Researcher: The binder covers a surface of strands and loops, rich in aromatic side chains, on Protein PHLOEM PROTEIN 2-LIKE A9-like protein from Magnoliidae.

The target sequence is: MASQSHQKGSRDFGKTIIQITGPDGNGFKIKPKALDIIWGGDPRYWKVPDSDDGPAELLQVCWLEVSGWLELSKLAADKTYKVSFKVSMKPDAFGWSGSPVYLMAKVGGNKFIWKSANISGKPPGEEFIIPEDLKFTVKAADLITGDAKLNFGLYEIWRGRWKGGLVIHEVEISPVPGTTP

The starting minibinder is: MTIEELVAKVRKMVEESPDNRAEGAKMLVRYMFKHHPDQEEAKELSLELRFSSSDEDISGVEQEQ

Modelled complex:
Amino acid sequence: MASQSHQKGSRDFGKTIIQITGPDGNGFKIKPKALDIIWGGDPRYWKVPDSDDGPAELLQVCWLEVSGWLELSKLAADKTYKVSFKVSMKPDAFGWSGSPVYLMAKVGGNKFIWKSANISGKPPGEEFIIPEDLKFTVKAADLITGDAKLNFGLYEIWRGRWKGGLVIHEVEISPVPGTTP
Amino acid sequence: MTIEELVAKVRKMVEESPDNRAEGAKMLVRYMFKHHPDQEEAKELSLELRFSSSDEDISGVEQEQ
Repeated sequence: MASQSHQKGSRDFGKTIIQITGPDGNGFKIKPKALDIIWGGDPRYWKVPDSDDGPAELLQVCWLEVSGWLELSKLAADKTYKVSFKVSMKPDAFGWSGSPVYLMAKVGGNKFIWKSANISGKPPGEEFIIPEDLKFTVKAADLITGDAKLNFGLYEIWRGRWKGGLVIHEVEISPVPGTTP
Repeated sequence: MTIEELVAKVRKMVEESPDNRAEGAKMLVRYMFKHHPDQEEAKELSLELRFSSSDEDISGVEQEQ
């Protein structure tokens, strides 16, 4: 697969995956360079970051799929987290009307959860968070399974229309206050 | 064929053999790409099958310029 049309995430703790320490426990910021981006290896479709802290810019695709993962061992048992993408829209963004995007989280081998978000009509250039509230809880049993990952992603793979102008700045995984054991 | 009929067909295919998961996911996405149904169950099933499949190269329809 030497000539892949996608970006395979470059995961580097302290650079593209950043631990955030706070009063409710540890959270993480995951930079676009650490994400798997379908079509991200093709500059006709994506402008992907060269640097560890740069954004990923969607030029145009029909198949929008951006995903990543974090070791569940980085998270605390019996604690609830929120996962979200920080994004913005370029002034020339197009193709989003009637096409919500879906944000997904899958804790280990459990069934995934997801929420949709409408990103059409957002003020150009302003950063915003999607989705509003995608929460998951890590159970102690999840930490000892063979599939000990949090998998997450952003999807619009069904509409079959070209769309572009989405800018991805980072993914945040953060503890929800007041849910510590 | 309606999206509801396709969902039922895909569920039956996967029930008969887990090896049909990748093909089932492709069938659903190709249908939705072409016909644009607004059907949450089909979207959910397509992702479910995608995550349980070992075929990493099921990114769907090739994008033409």

How should I read the outcomes?

Modeller: Every gain, loss or lack of change is estimated by computation rather than measured, and so is every structure.

Researcher: What does V29D do in the binder's second helix?

Modeller: V29 rests against target W63. The mutation is predicted to be deleterious. Aspartate still meets W63, but binder F33 and S46 lose their contacts with target W158. A charge is probably costly to bury beside this ring.

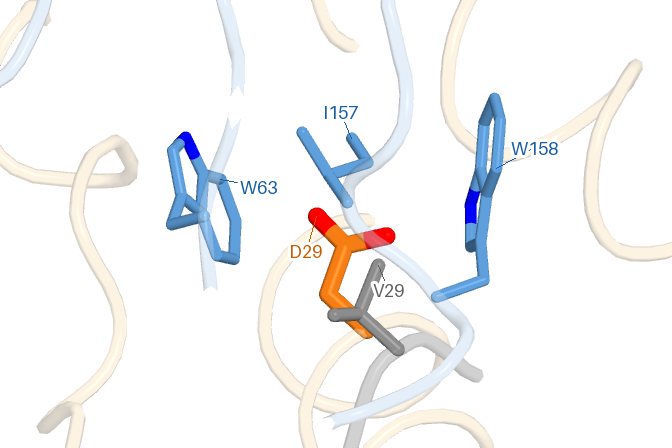
V29D near target W63, I157 and W158, with the old side chain gray, the new one orange and target residues blue. Here and below, any dashes link polar atoms that lie close in one sampled model; the description keeps to bonds found in a majority of the models.

Researcher: And S59E, in the fourth helix?

Modeller: S59 also touches target W63. This variant is expected to be a stronger binder and becomes the best design so far. Glutamate has no steady partner, but binder D55 gains contacts with target H6 and I38, so the benefit may be indirect.

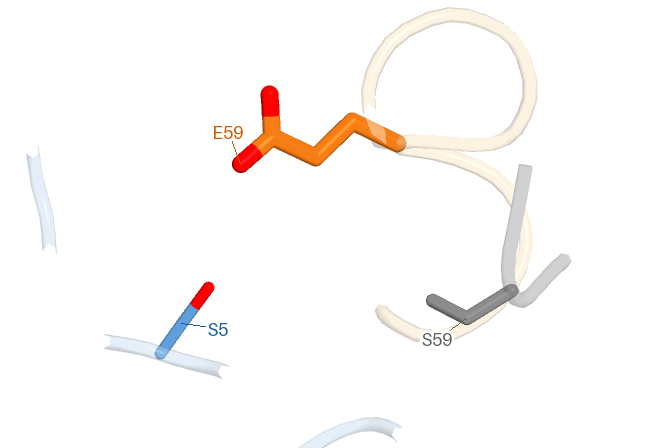
S59E near target S5, with the old binder laid onto the new pose.

Researcher: With E59 in place, what about F51H in the third helix?

Modeller: F51 lies against target strand residues M104, K106 and N151. Histidine is predicted to be strongly deleterious. It keeps M104 and hydrogen-bonds to target Y155, but leaves the other two. The new bond apparently cannot replace a larger hydrophobic ring.

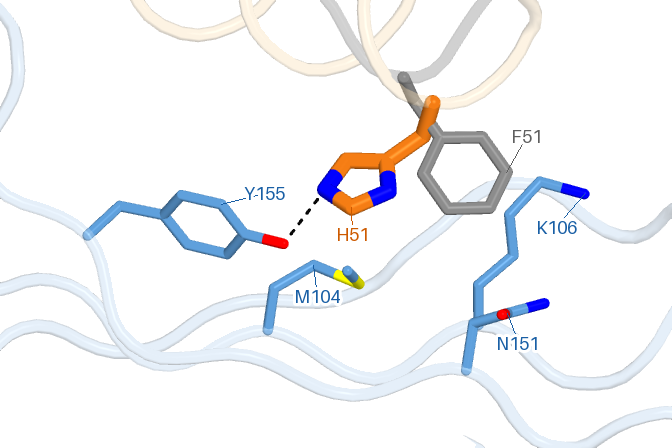
F51H with target M104, K106, N151 and Y155.

Researcher: What happens with G60E?

Modeller: G60, in the fourth helix, has no lasting contact with the target. The mutation is predicted to be neutral and is not kept. Glutamate finds no partner either, which may explain the indifference, although neighbouring contacts rearrange.

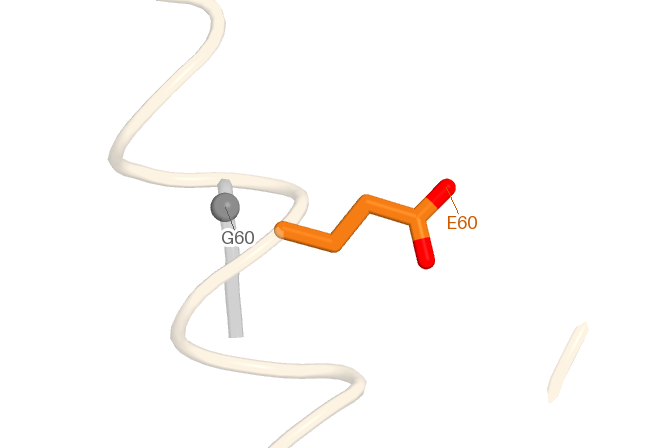
G60E, with no target residue close enough to be drawn.

Researcher: And Q65P, at the binder's tail?

Modeller: Q65 only grazes target C62 and G160. Predicted binding is about the same, so glutamine stays. Proline settles against C62, but that peripheral contact seems to count for little.

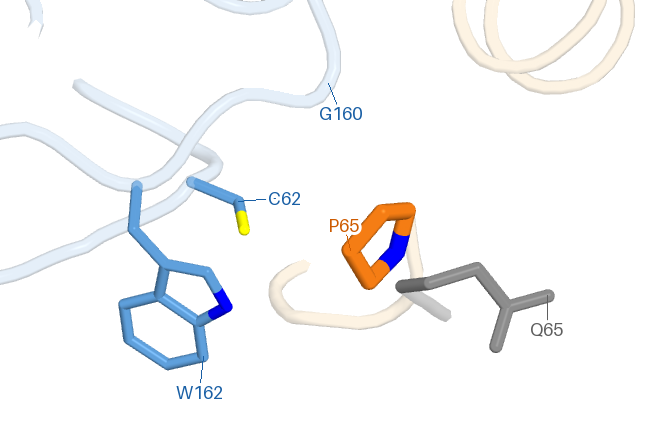
Q65P with target C62, G160 and W162.

Researcher: How does F51N fare?

Modeller: It removes the ring lying on target M104, K106 and N151, and the variant is expected to be a weaker binder. Asparagine hardly reaches target M104, K106 and Y155. Like histidine, it suggests that this patch prefers nonpolar bulk.

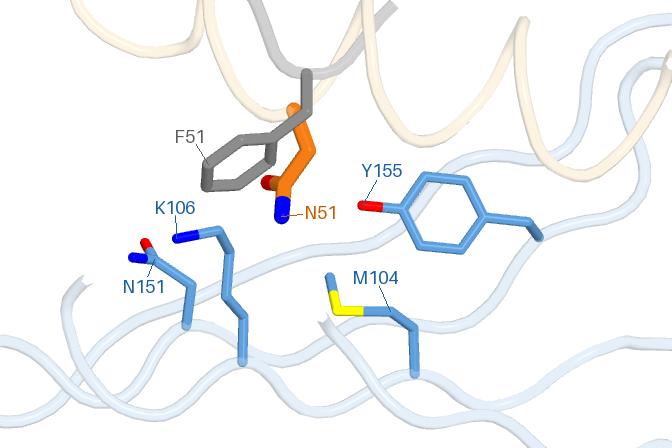
F51N with target M104, K106, N151 and Y155.

Researcher: What about R50Y, next door?

Modeller: R50 forms a salt bridge with target E65. Tyrosine is predicted to be deleterious. It hydrogen-bonds to E65 and touches target W63, while the binder shifts position. A neutral hydroxyl is probably a poor substitute for the complementary charge.

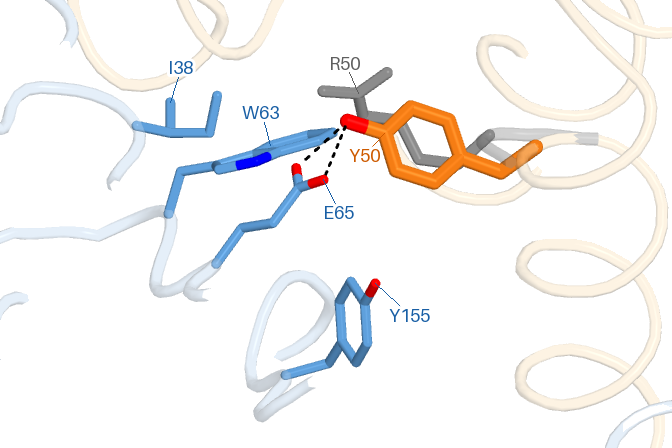
R50Y with target I38, W63, E65 and Y155.

Researcher: And L47N, in the same helix?

Modeller: L47 sits among target F112, W114 and Y155. This variant is expected to be a much weaker binder. No reliable bound arrangement emerges, so its contacts cannot be described. Presumably a polar amide cannot stand in for leucine within this aromatic cluster.

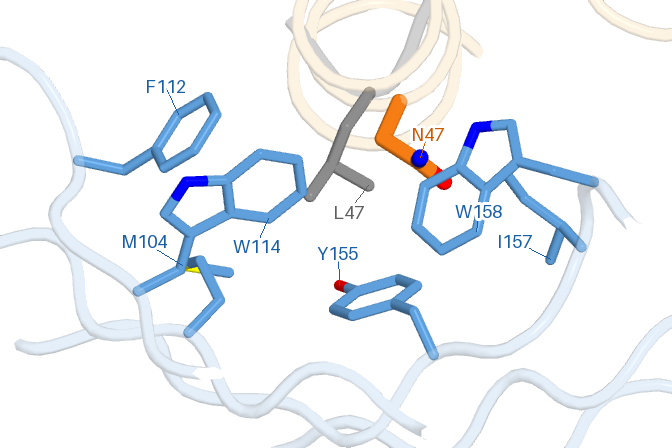
L47N laid onto the earlier design's pose, with target M104, F112, W114, Y155, I157 and W158.

Researcher: What does F33S do in the second helix?

Modeller: F33 covers the target loop from I157 to G160. The mutation is predicted to be beneficial and joins S59E in the best design so far. The backbone of S33 hydrogen-bonds to that of target W158, and binder H36 now leans on target R159. A smaller side chain may let the loop fit more closely. That backbone bond also appears with F51N and R50Y, so it is no guarantee of improvement.

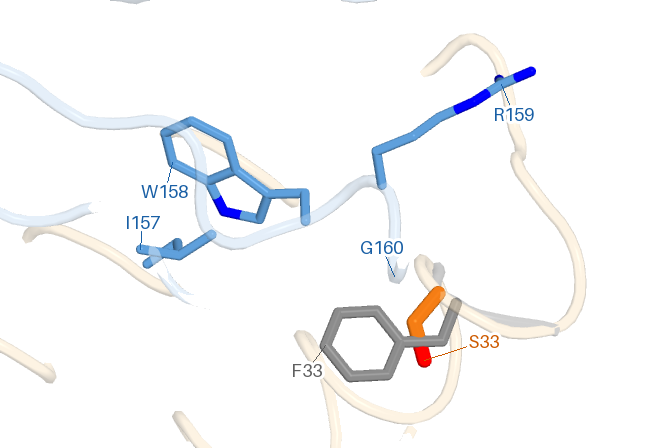
F33S with target I157, W158, R159 and G160.

Researcher: What about K43Y, in the third helix?

Modeller: K43 runs along target Y102, W114 and W158, hydrogen-bonding to Y102. A weaker binder is expected. Tyrosine keeps only W158, and the salt bridge from binder E44 to target K111 disappears. A rigid ring probably fits this space less well than flexible lysine.

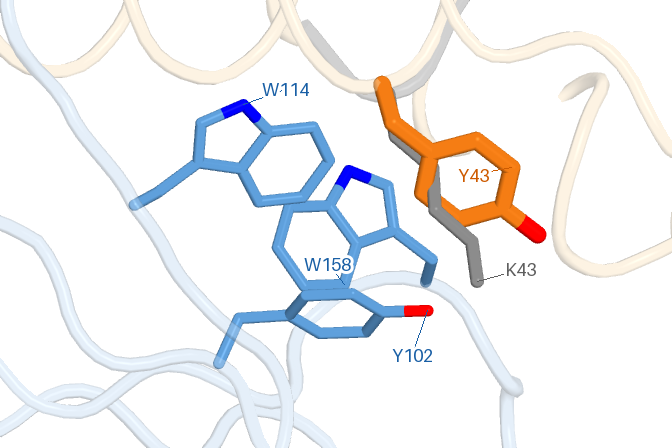
K43Y with target Y102, W114 and W158.

Researcher: And E62F, in the fourth helix?

Modeller: E62 touches target W39. Phenylalanine is predicted to be beneficial and is carried forward with E59 and S33. It keeps W39 and also reaches target H6, I38 and W63, likely burying nonpolar surface that glutamate covers poorly.

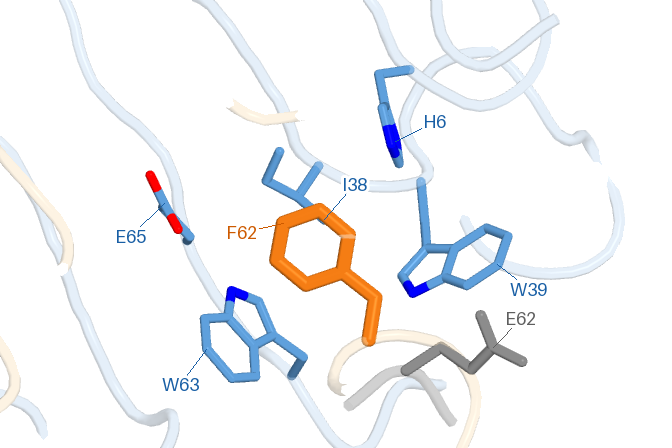
E62F with target H6, I38, W39, W63 and E65.

Researcher: How does K43F compare with that design?

Modeller: K43 still lies against target Y102, W114 and W158. The change is predicted to be strongly deleterious. Phenylalanine touches the same residues, while binder L47 trades target W114 for W158. These contacts do not explain so large an effect, though tyrosine also suggests that rings fit badly here.

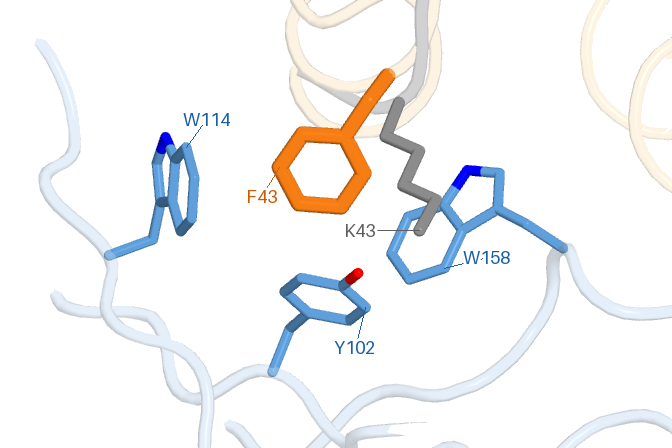
K43F with target Y102, W114 and W158.

Researcher: What happens with D55Y?

Modeller: D55, in the fourth helix, just brushes target H6 and I38. The variant is expected to be a weaker binder. Tyrosine engages both and hydrogen-bonds to H6, but binder E59 loses its own bond to H6, and binder I58 leaves target W63. The new contacts may displace more useful ones.

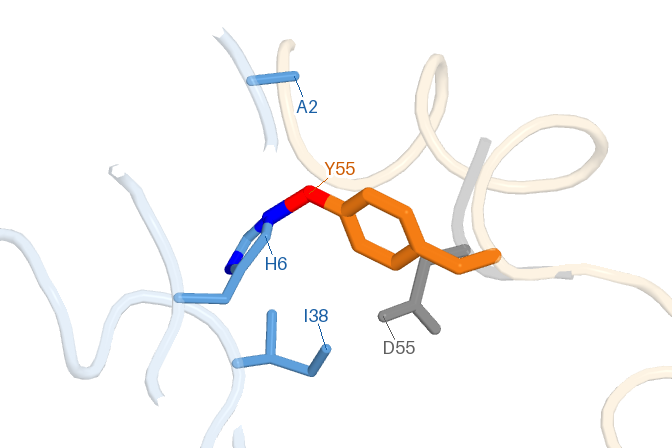
D55Y with target A2, H6 and I38.

Researcher: And E59S, which puts the starting residue back?

Modeller: In the best design so far, E59 hydrogen-bonds to target H6. Reverting it is predicted to be deleterious. Serine regains target W63, but binder F62 loses target H6, I38 and W39. Both directions of this swap suggest that glutamate helps position the fourth helix.

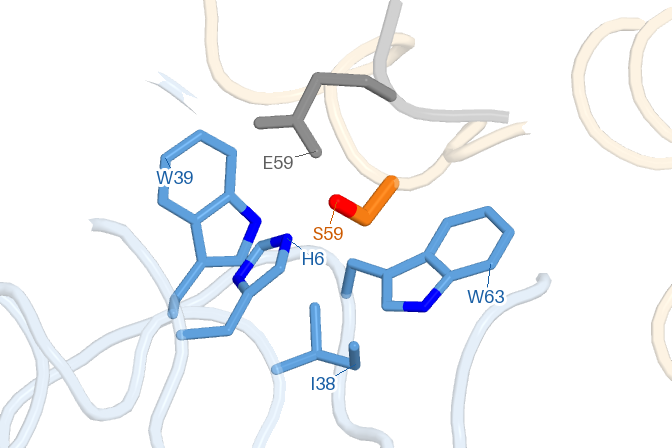
E59S with target H6, I38, W39 and W63, the old binder laid onto the new pose.

Researcher: What about F62K?

Modeller: F62 nestles among target H6, I38, W39 and W63. With lysine, a weaker binder is expected. Only a glancing contact with W39 remains. Since glutamate also ranks below phenylalanine, this patch seems to prefer a hydrophobic ring to either charge.

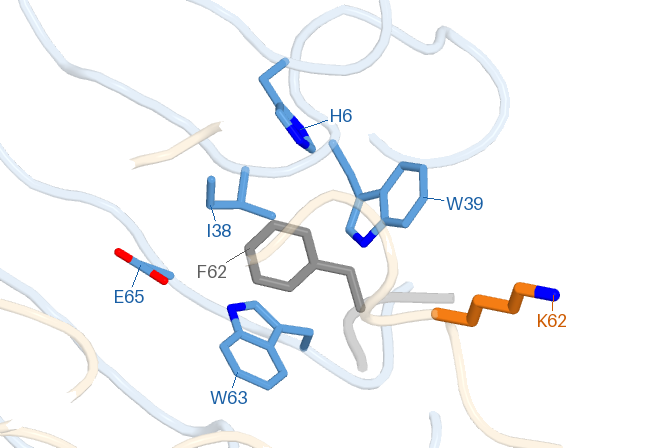
F62K with target H6, I38, W39, W63 and E65.

Researcher: And M32I, in the second helix?

Modeller: M32 rests on target W158. The mutation is predicted to be neutral, and methionine stays. Isoleucine makes the same contact, so either hydrophobic side chain appears adequate.

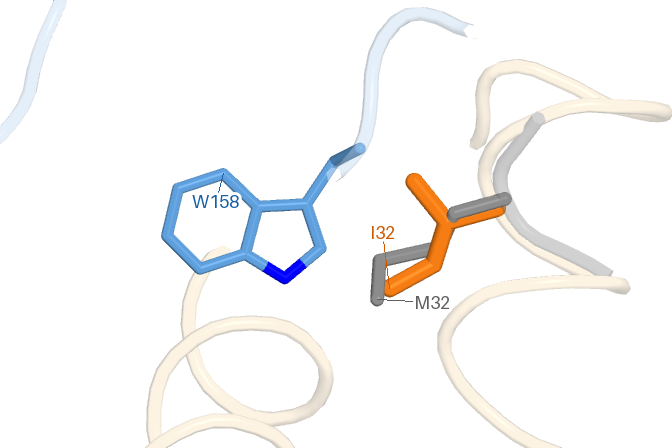
M32I with target W158.

Researcher: Which design is best overall?

Modeller: The one carrying F33S+S59E+E62F. It is expected to be a much stronger binder than the start, and its interface is predicted with confidence.

Its sequence is: MTIEELVAKVRKMVEESPDNRAEGAKMLVRYMSKHHPDQEEAKELSLELRFSSSDEDIEGVFQEQ

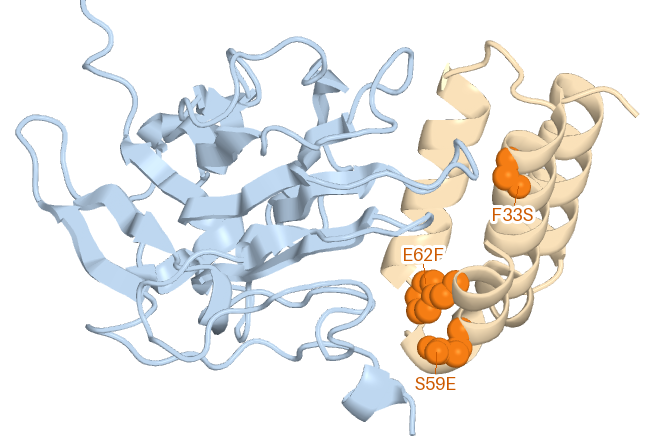
The whole final complex, with the target pale blue, the binder pale orange and the side chains that differ from the start as orange spheres.

Researcher: What does this target want from a binder?

Modeller: The predictions favor a third helix with hydrophobic L47 among target F112, W114 and Y155, and aromatic F51 over target M104. Around them, they favor flexible K43 between the target's rings and positive R50 opposite target E65. Binder E44 pairs with target K111, though no variant tests it directly.

In the second helix, they favor nonpolar V29 against target W63, with small S33 and either methionine or isoleucine at 32 beside target W158. In the fourth, they favor E59 near target H6 and aromatic F62 against target I38, W39 and W63.

On the binder, they argue against polar replacements at 47 and 51, aspartate at 29, charge at 62, and aromatic rings at 43, 50 and 55. Even on this aromatic surface, a ring is predicted to help only at particular positions, and an added hydrogen bond need not repay the contacts it costs.